# Designing a minibinder against catfish brain fatty acid-binding protein

This site on brain fatty acid-binding protein from catfish (Siluroidei) posed a problem of mixed chemistry. Aliphatic side chains on a helix and nearby loops lay among charged residues and exposed backbone, so a binder had to cover greasy surface without stranding polar groups away from water.

Target sequence: MEAFFASWKTVKSENFDNYLKVIGLNDELRSVANVIKPVYTFSQEDDIVVFKTQTIVSEHEIRFTLGEEFDDKALDGRVCKTVITLDGDKLIQVQKWDSKEATEVREIQDGKLIMTLTCDEVTAVIICEKV

Starting 85-residue minibinder: GSMSAAELAASRARLRELFEEMKRLFRAGDEEGVYRKFDEFLDEVARMGDEGRRLANYQRYQRVNEGLSPAQVLETVDFLLYYLQ

Backbone model:
Amino acid sequence: MEAFFASWKTVKSENFDNYLKVIGLNDELRSVANVIKPVYTFSQEDDIVVFKTQTIVSEHEIRFTLGEEFDDKALDGRVCKTVITLDGDKLIQVQKWDSKEATEVREIQDGKLIMTLTCDEVTAVIICEKV
Amino acid sequence: GSMSAAELAASRARLRELFEEMKRLFRAGDEEGVYRKFDEFLDEVARMGDEGRRLANYQRYQRVNEGLSPAQVLETVDFLLYYLQ
Repeated sequence: MEAFFASWKTVKSENFDNYLKVIGLNDELRSVANVIKPVYTFSQEDDIVVFKTQTIVSEHEIRFTLGEEFDDKALDGRVCKTVITLDGDKLIQVQKWDSKEATEVREIQDGKLIMTLTCDEVTAVIICEKV
Repeated sequence: GSMSAAELAASRARLRELFEEMKRLFRAGDEEGVYRKFDEFLDEVARMGDEGRRLANYQRYQRVNEGLSPAQVLETVDFLLYYLQ
């Protein structure tokens, strides 16, 4: 887990628009989402992991315990159930809402944060550099 | 980047105020007012740095070429401020 404790600036993505389509974002929202490059920050306060997301226009955070399901919001604002676990060096996030499930695998490769997002057999990759 | 934490917080607060005004104008049926306030919103975003300028330019392009309705403007701003996270 400690390898993830840093701030990570999004520098590029692959197939993100198609991932957003299966998530359910309309054309207007996908356009916005594809332009913004968030900064992601992991930190820890006691037993609680803090995950902050910052864009030019907004900032918010979630707080969670590894392995414990929590109420969350999907990227399109829908309420979902999220669990985040550590499997070896990989941080595995599973979100469930309605009849859908989205999985995000985070790992560190060559000092970069690699985020692999999958929903309905569509996979996107987001690459972030430490700041 | 180039903007201080205090400047960024002030700009984000102004963006939220502009959104509240957009919602008020929408409820009043003032569609032209919604578009004017959206332009002010995008001007503020553009002042916040290169990323903000790119976002604002892209949104203006989309409005002209895809014809965003006032309701779609509100949906987009709501998404930018509260859901793209």

Every structure and binding outcome here came from prediction, with nothing measured. At each step, a script mutated the baseline, meaning the best binder so far.

## The target's strand hairpin and helix face

Step 1 made L8Y and R12D in helix 1. Leu8 had grazed target Ile56, while Arg12 had hydrogen-bonded to the backbone of target Thr55, Ile56 and Ser58 and formed a salt bridge with Glu59. The pair was predicted to be severely damaging, and no reliable complex emerged. Aspartate cannot donate those bonds and would probably repel Glu59, although the tyrosine may have contributed.

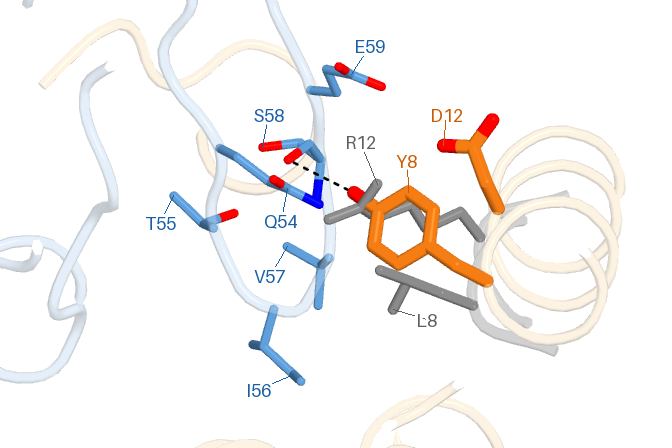
R12D and L8Y beside target Gln54 through Glu59, with old side chains gray, new ones orange and target residues blue. Dashes in these pictures mark polar contacts in a single prediction; the text goes by what most predictions agree on, which may be fewer bonds.

Step 2 tried L68Y and Y83W, at loop residues resting on target Glu28 and on target Lys73 and Gly77, respectively. They were predicted to be tolerated without benefit, leaving the baseline unchanged. Tyr68 still met Glu28 and Trp83 still met Gly77, suggesting that the extra bulk added little.

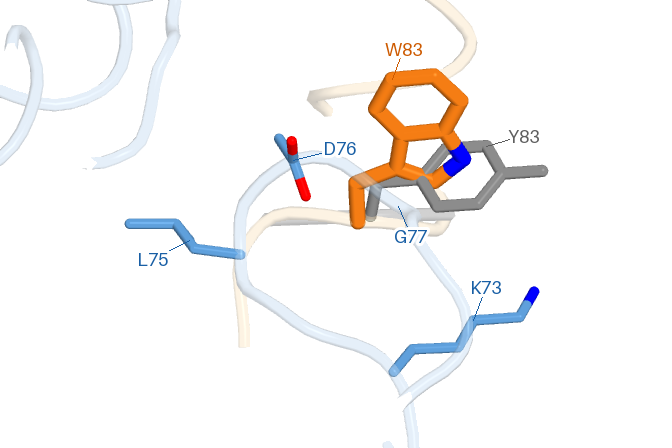
Y83W near target Lys73, Leu75, Asp76 and Gly77.

Step 3 combined R54E in helix 3 with T76I in helix 4. Arg54 had lacked a steady partner, and Thr76 had brushed target Glu28, Leu29 and Val32. Predicted to be advantageous, both were carried forward. Ile76 packed against Glu28, Glu54 remained unpartnered, and binder Tyr58 gained a hydrogen bond to target Ser31. Better packing or a more suitable overall charge could have been responsible.

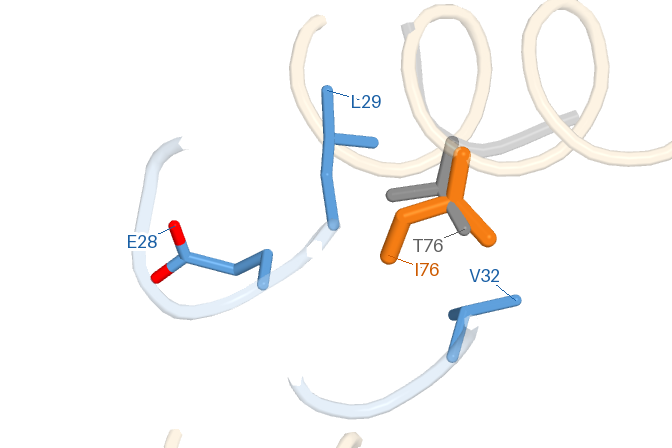
T76I beside target Glu28, Leu29 and Val32.

## The binder's tail and neighboring helices

Step 4 introduced L8I and A9E in helix 1 and Y83T in the tail. Leu8 had skimmed target Ile56, Ala9 had no steady contact, and Tyr83 had leaned on target Gly77. The set was predicted to be tolerated but no better, and was not kept. Thr83 only grazed target Leu75 through Gly77, and binder Leu84 lost target Ala33. The ring apparently mattered little in this baseline.

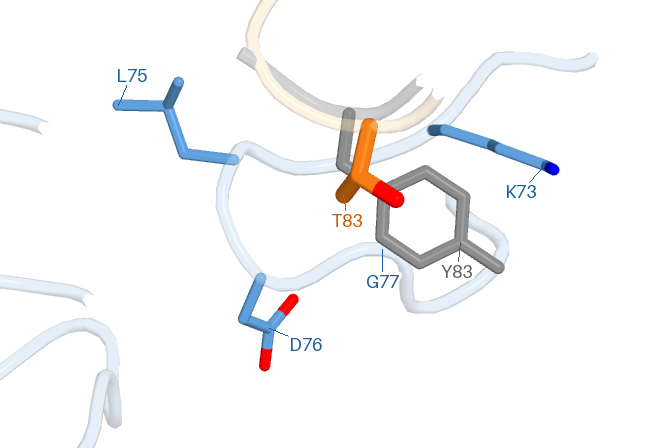
Y83T near target Lys73, Leu75, Asp76 and Gly77.

Step 5 brought together G52Q in helix 3, L81H in helix 4 and Y83W. Gly52 had lightly touched target Ile56, Leu81 had brushed target Val57 and Ser58, and Tyr83 had rested on target Gly77. The predicted effect was highly damaging, with no dependable binding pose. Since Trp83 had been tolerated earlier, crowding or added polarity at the other positions seemed likelier causes.

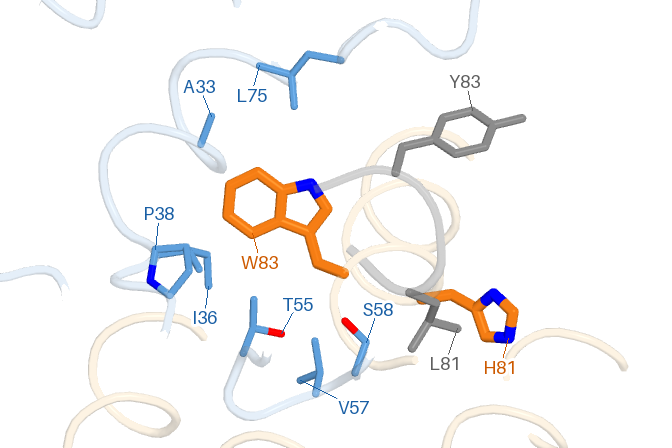
Y83W and L81H laid onto the earlier design's pose, near target Ile36, Thr55, Val57 and Leu75.

Step 6 made R12E, L55W and E75Y. Arg12 had held the target's hairpin backbone and Glu59, Leu55 in helix 3 had packed against target Ile36, and Glu75 in helix 4 had hydrogen-bonded to target Asn26 and touched Leu29. The trio was predicted to be severely damaging, and the binder could not be placed confidently. An acid at position 12 was again suspect, but either new ring might also have clashed.

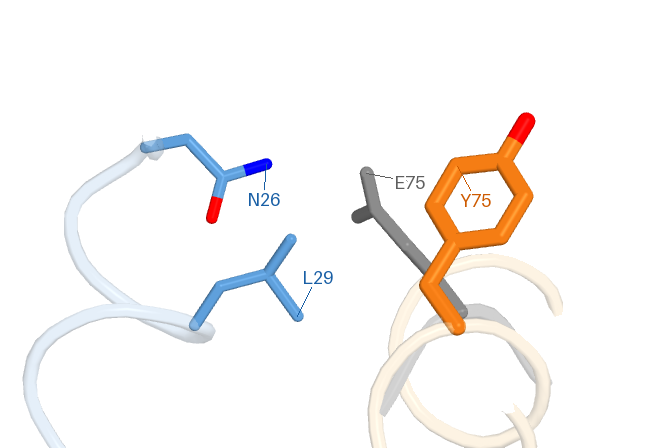
E75Y laid onto the earlier design's pose, beside target Asn26 and Leu29.

Step 7 tested V45L in helix 2, Q62L in helix 3 and L84A in the tail. Val45 had met target Val57, Gln62 had grazed target Glu28 and Ser31, and Leu84 had covered target Ala33 and Ile36. This combination was predicted to be advantageous and became the baseline.

The new side chains made only light contact, so the benefit was probably indirect. Binder Arg16 and Glu51 gained hydrogen bonds to the backbone of target Val57 and Lys37, respectively, and binder Met48 reached Val57. In exchange, binder Arg12 lost its bonds to target Ser58 and Glu59, and binder Tyr58 its bond to Ser31.

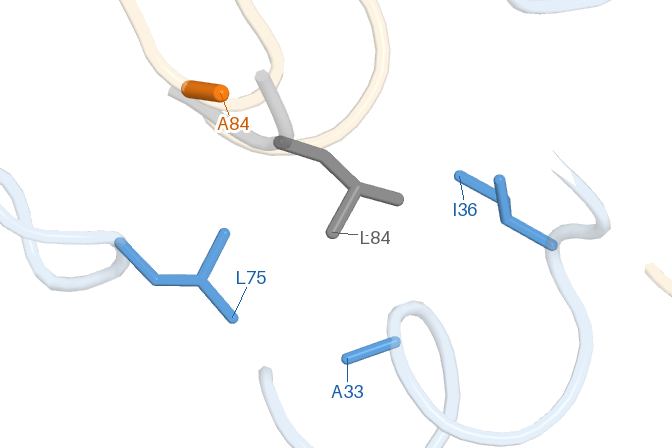
L84A beside target Ala33, Ile36 and Leu75.

Step 8 paired E54K with Y83F. By then Glu54 lay against target Val35, and Tyr83 sat among target Ala33, Ile36, Pro38, Thr55 and Leu75, perhaps using space vacated by Leu84. The mutations were predicted to be damaging. Phe83 lost Ala33 and Pro38, and Lys54 scarcely reached Val35. Either the missing hydroxyl or the reversed charge could have loosened the fit.

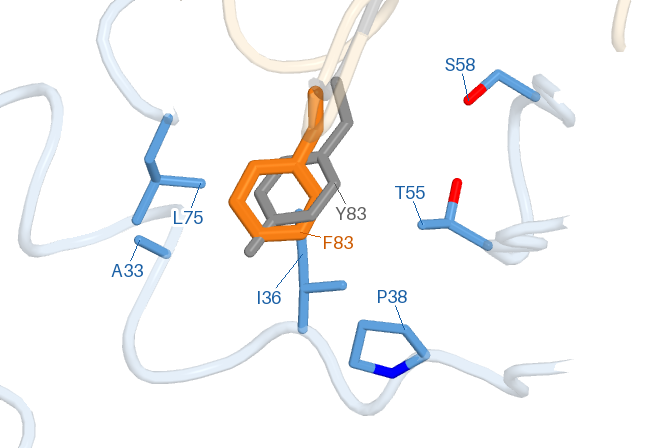
Y83F among target Ala33, Ile36, Pro38, Thr55 and Leu75.

## Helices 3 and 4 and the target's lysines

Step 9 made E51R, E54R and I76K. Glu51 in helix 3 had formed a salt bridge with target Lys9 and a hydrogen bond to the backbone of target Lys37. Glu54 and Ile76 had touched target Val35 and Glu28, respectively. The changes were predicted to be heavily damaging and yielded no credible pose. Added positive charge near the target's lysines was a plausible cause.

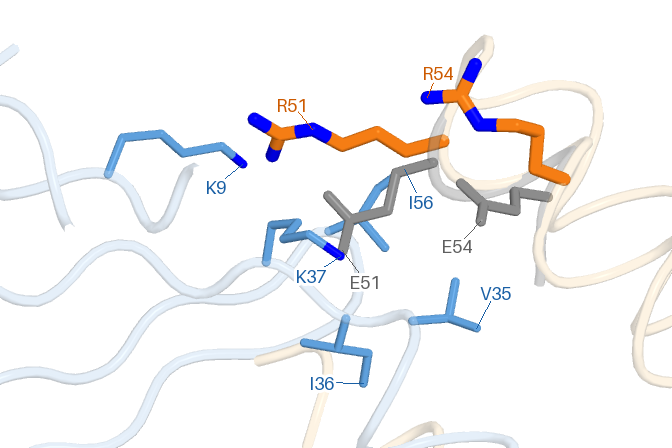
E51R and E54R laid onto the earlier design's pose, near target Lys9, Val35 and Lys37.

Step 10 combined E51K, E75K and A84M. Glu51 had engaged target Lys9 and Lys37, Glu75 had bonded to target Asn26, and Ala84 had skimmed target His60 and Leu75. A strongly damaging effect was predicted. Lys51 sat near the like charge of Lys37, Lys75 only brushed target Leu29, and Met84 made little contact. Losing both glutamates' polar bonds probably contributed.

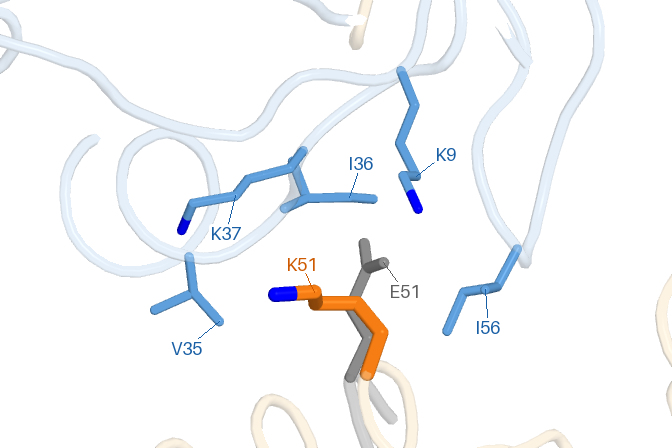
E51K near target Lys9 and Lys37.

Step 11 tried L8T and E51R, replacing a light contact with target Ile56 and the bonds to target Lys9 and Lys37. This too was predicted to be severely damaging. Thr8 had no steady partner, while Arg51 packed against Lys37, bringing positive charges together. That packing apparently could not replace the salt bridge.

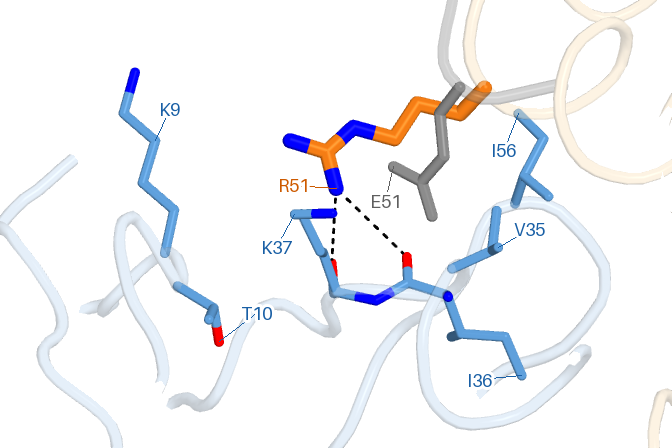
E51R near target Lys9, Lys37 and Ile56.

Step 12 joined E51K to Q59Y in helix 3 and L68N in the following loop. Glu51 had held both target lysines, Gln59 had hydrogen-bonded to target Ser31, and Leu68 had grazed target Glu28. Together they were predicted to be very damaging. Tyr59 found target Val32 and Asn68 stayed peripheral, but Lys51 hardly reached Lys37, again implicating the loss of the acid.

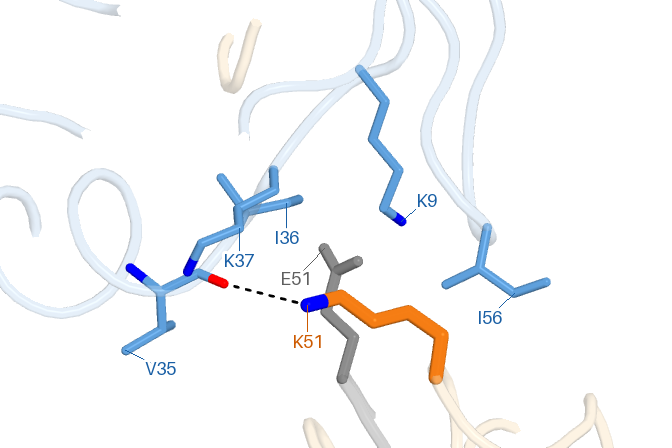
E51K among target Lys9, Val35, Ile36, Lys37 and Ile56.

## Along the target's helix and its flanking loops

Step 13 made Y58V and Q59M in helix 3, where Tyr58 had packed against target Ser31 and Gln59 had hydrogen-bonded to it. The pair was predicted to be advantageous and entered the baseline. Val58 met target Ser31 and Val35, whereas Met59 only brushed target Val32. Binder Leu62 settled against target Glu28 and Ser31, and binder Arg12 regained target Glu59, though binder Leu55 and Gln72 lost contacts. The smaller valine may have let the helices fit more closely.

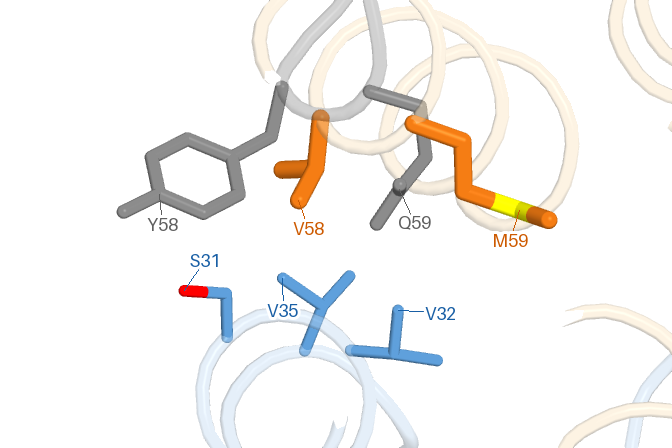
Y58V and Q59M beside target Ser31, Val32 and Val35.

Step 14 tested E51I and M59V. Glu51 had bonded to target Lys9 and Lys37 and touched Ile56, while Met59 had grazed target Val32. The predicted result was damaging. Val59 kept that light contact and Ile51 packed against Lys37 without either polar bond, suggesting that merely avoiding positive charge there was insufficient.

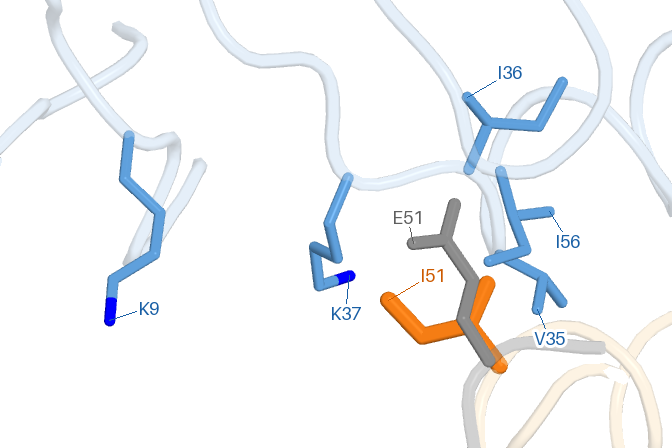
E51I near target Lys9, Lys37 and Ile56.

Step 15 introduced L8I and E75D. Leu8 had brushed target Ile56, and Glu75 had engaged target Asn26 and Leu29. Predicted to be tolerated with no clear gain, they were not adopted. Ile8 behaved like leucine, while the shorter Asp75 lost the Asn26 hydrogen bond, which therefore seemed dispensable.

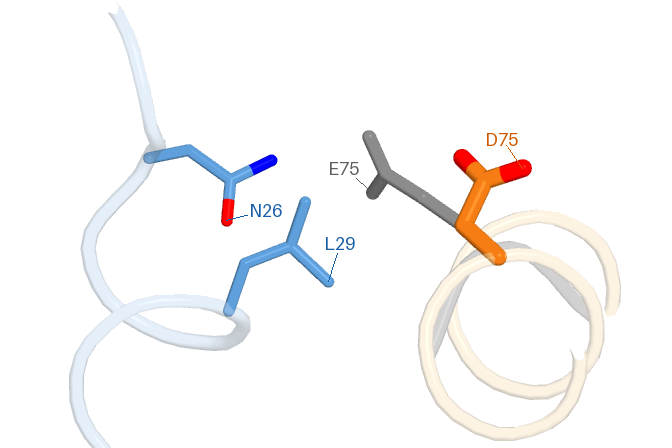
E75D beside target Asn26 and Leu29.

Step 16 combined E51K with L62R. Glu51 had contacted target Lys9, Lys37 and Ile56, and Leu62 had rested on target Glu28 and Ser31. The pair was predicted to be damaging. Arg62 formed a salt bridge with Glu28, but this apparently failed to offset losing the Lys9 pairing and placing Lys51 near target Lys37.

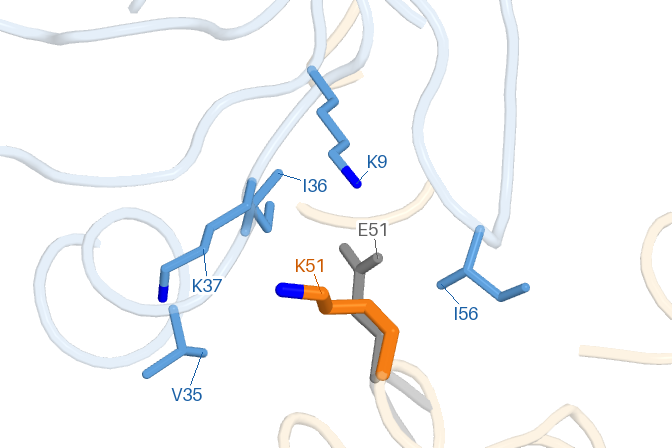
E51K beside target Lys9, Lys37 and Ile56.

## The whole interface

The best design came from step 13 and carried V45L, R54E, Y58V, Q59M, Q62L, T76I and L84A. Together these were predicted to be strongly advantageous over the start, with a confidently modelled interface.

Final sequence: GSMSAAELAASRARLRELFEEMKRLFRAGDEEGVYRKFDEFLDELARMGDEGRELANVMRYLRVNEGLSPAQVLEIVDFLLYYAQ

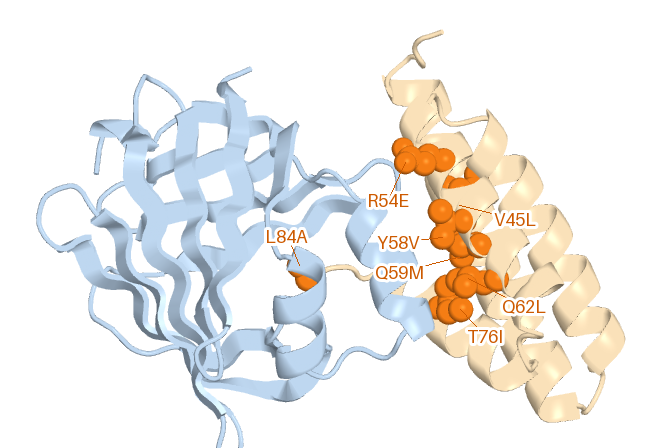
The final complex, with the target pale blue, the binder pale orange and side chains that differ from the start as orange spheres.

The predictions favored a hydrophobic center held by charged anchors. Binder Arg12 paired with target Glu59 and the hairpin backbone, and binder Glu51 with target Lys9 and the Lys37 backbone. Every variant replacing either fared worse, although each also carried other mutations. Binder Phe79 covered target Leu25, Leu29, Val32 and Ala33, while binder Leu15, Met48 and Leu80 covered target Ile36, Ile56 and Val57 between them; none of these was varied.

Around that center, the models preferred combinations with aliphatic residues at binder positions 58, 62 and 76, a small residue at 84, and Glu54 with Tyr83. Positions 8, 68 and 75 accepted some substitutions. Above all, the predictions argued against an acid at position 12 and against a basic or purely hydrophobic side chain at position 51.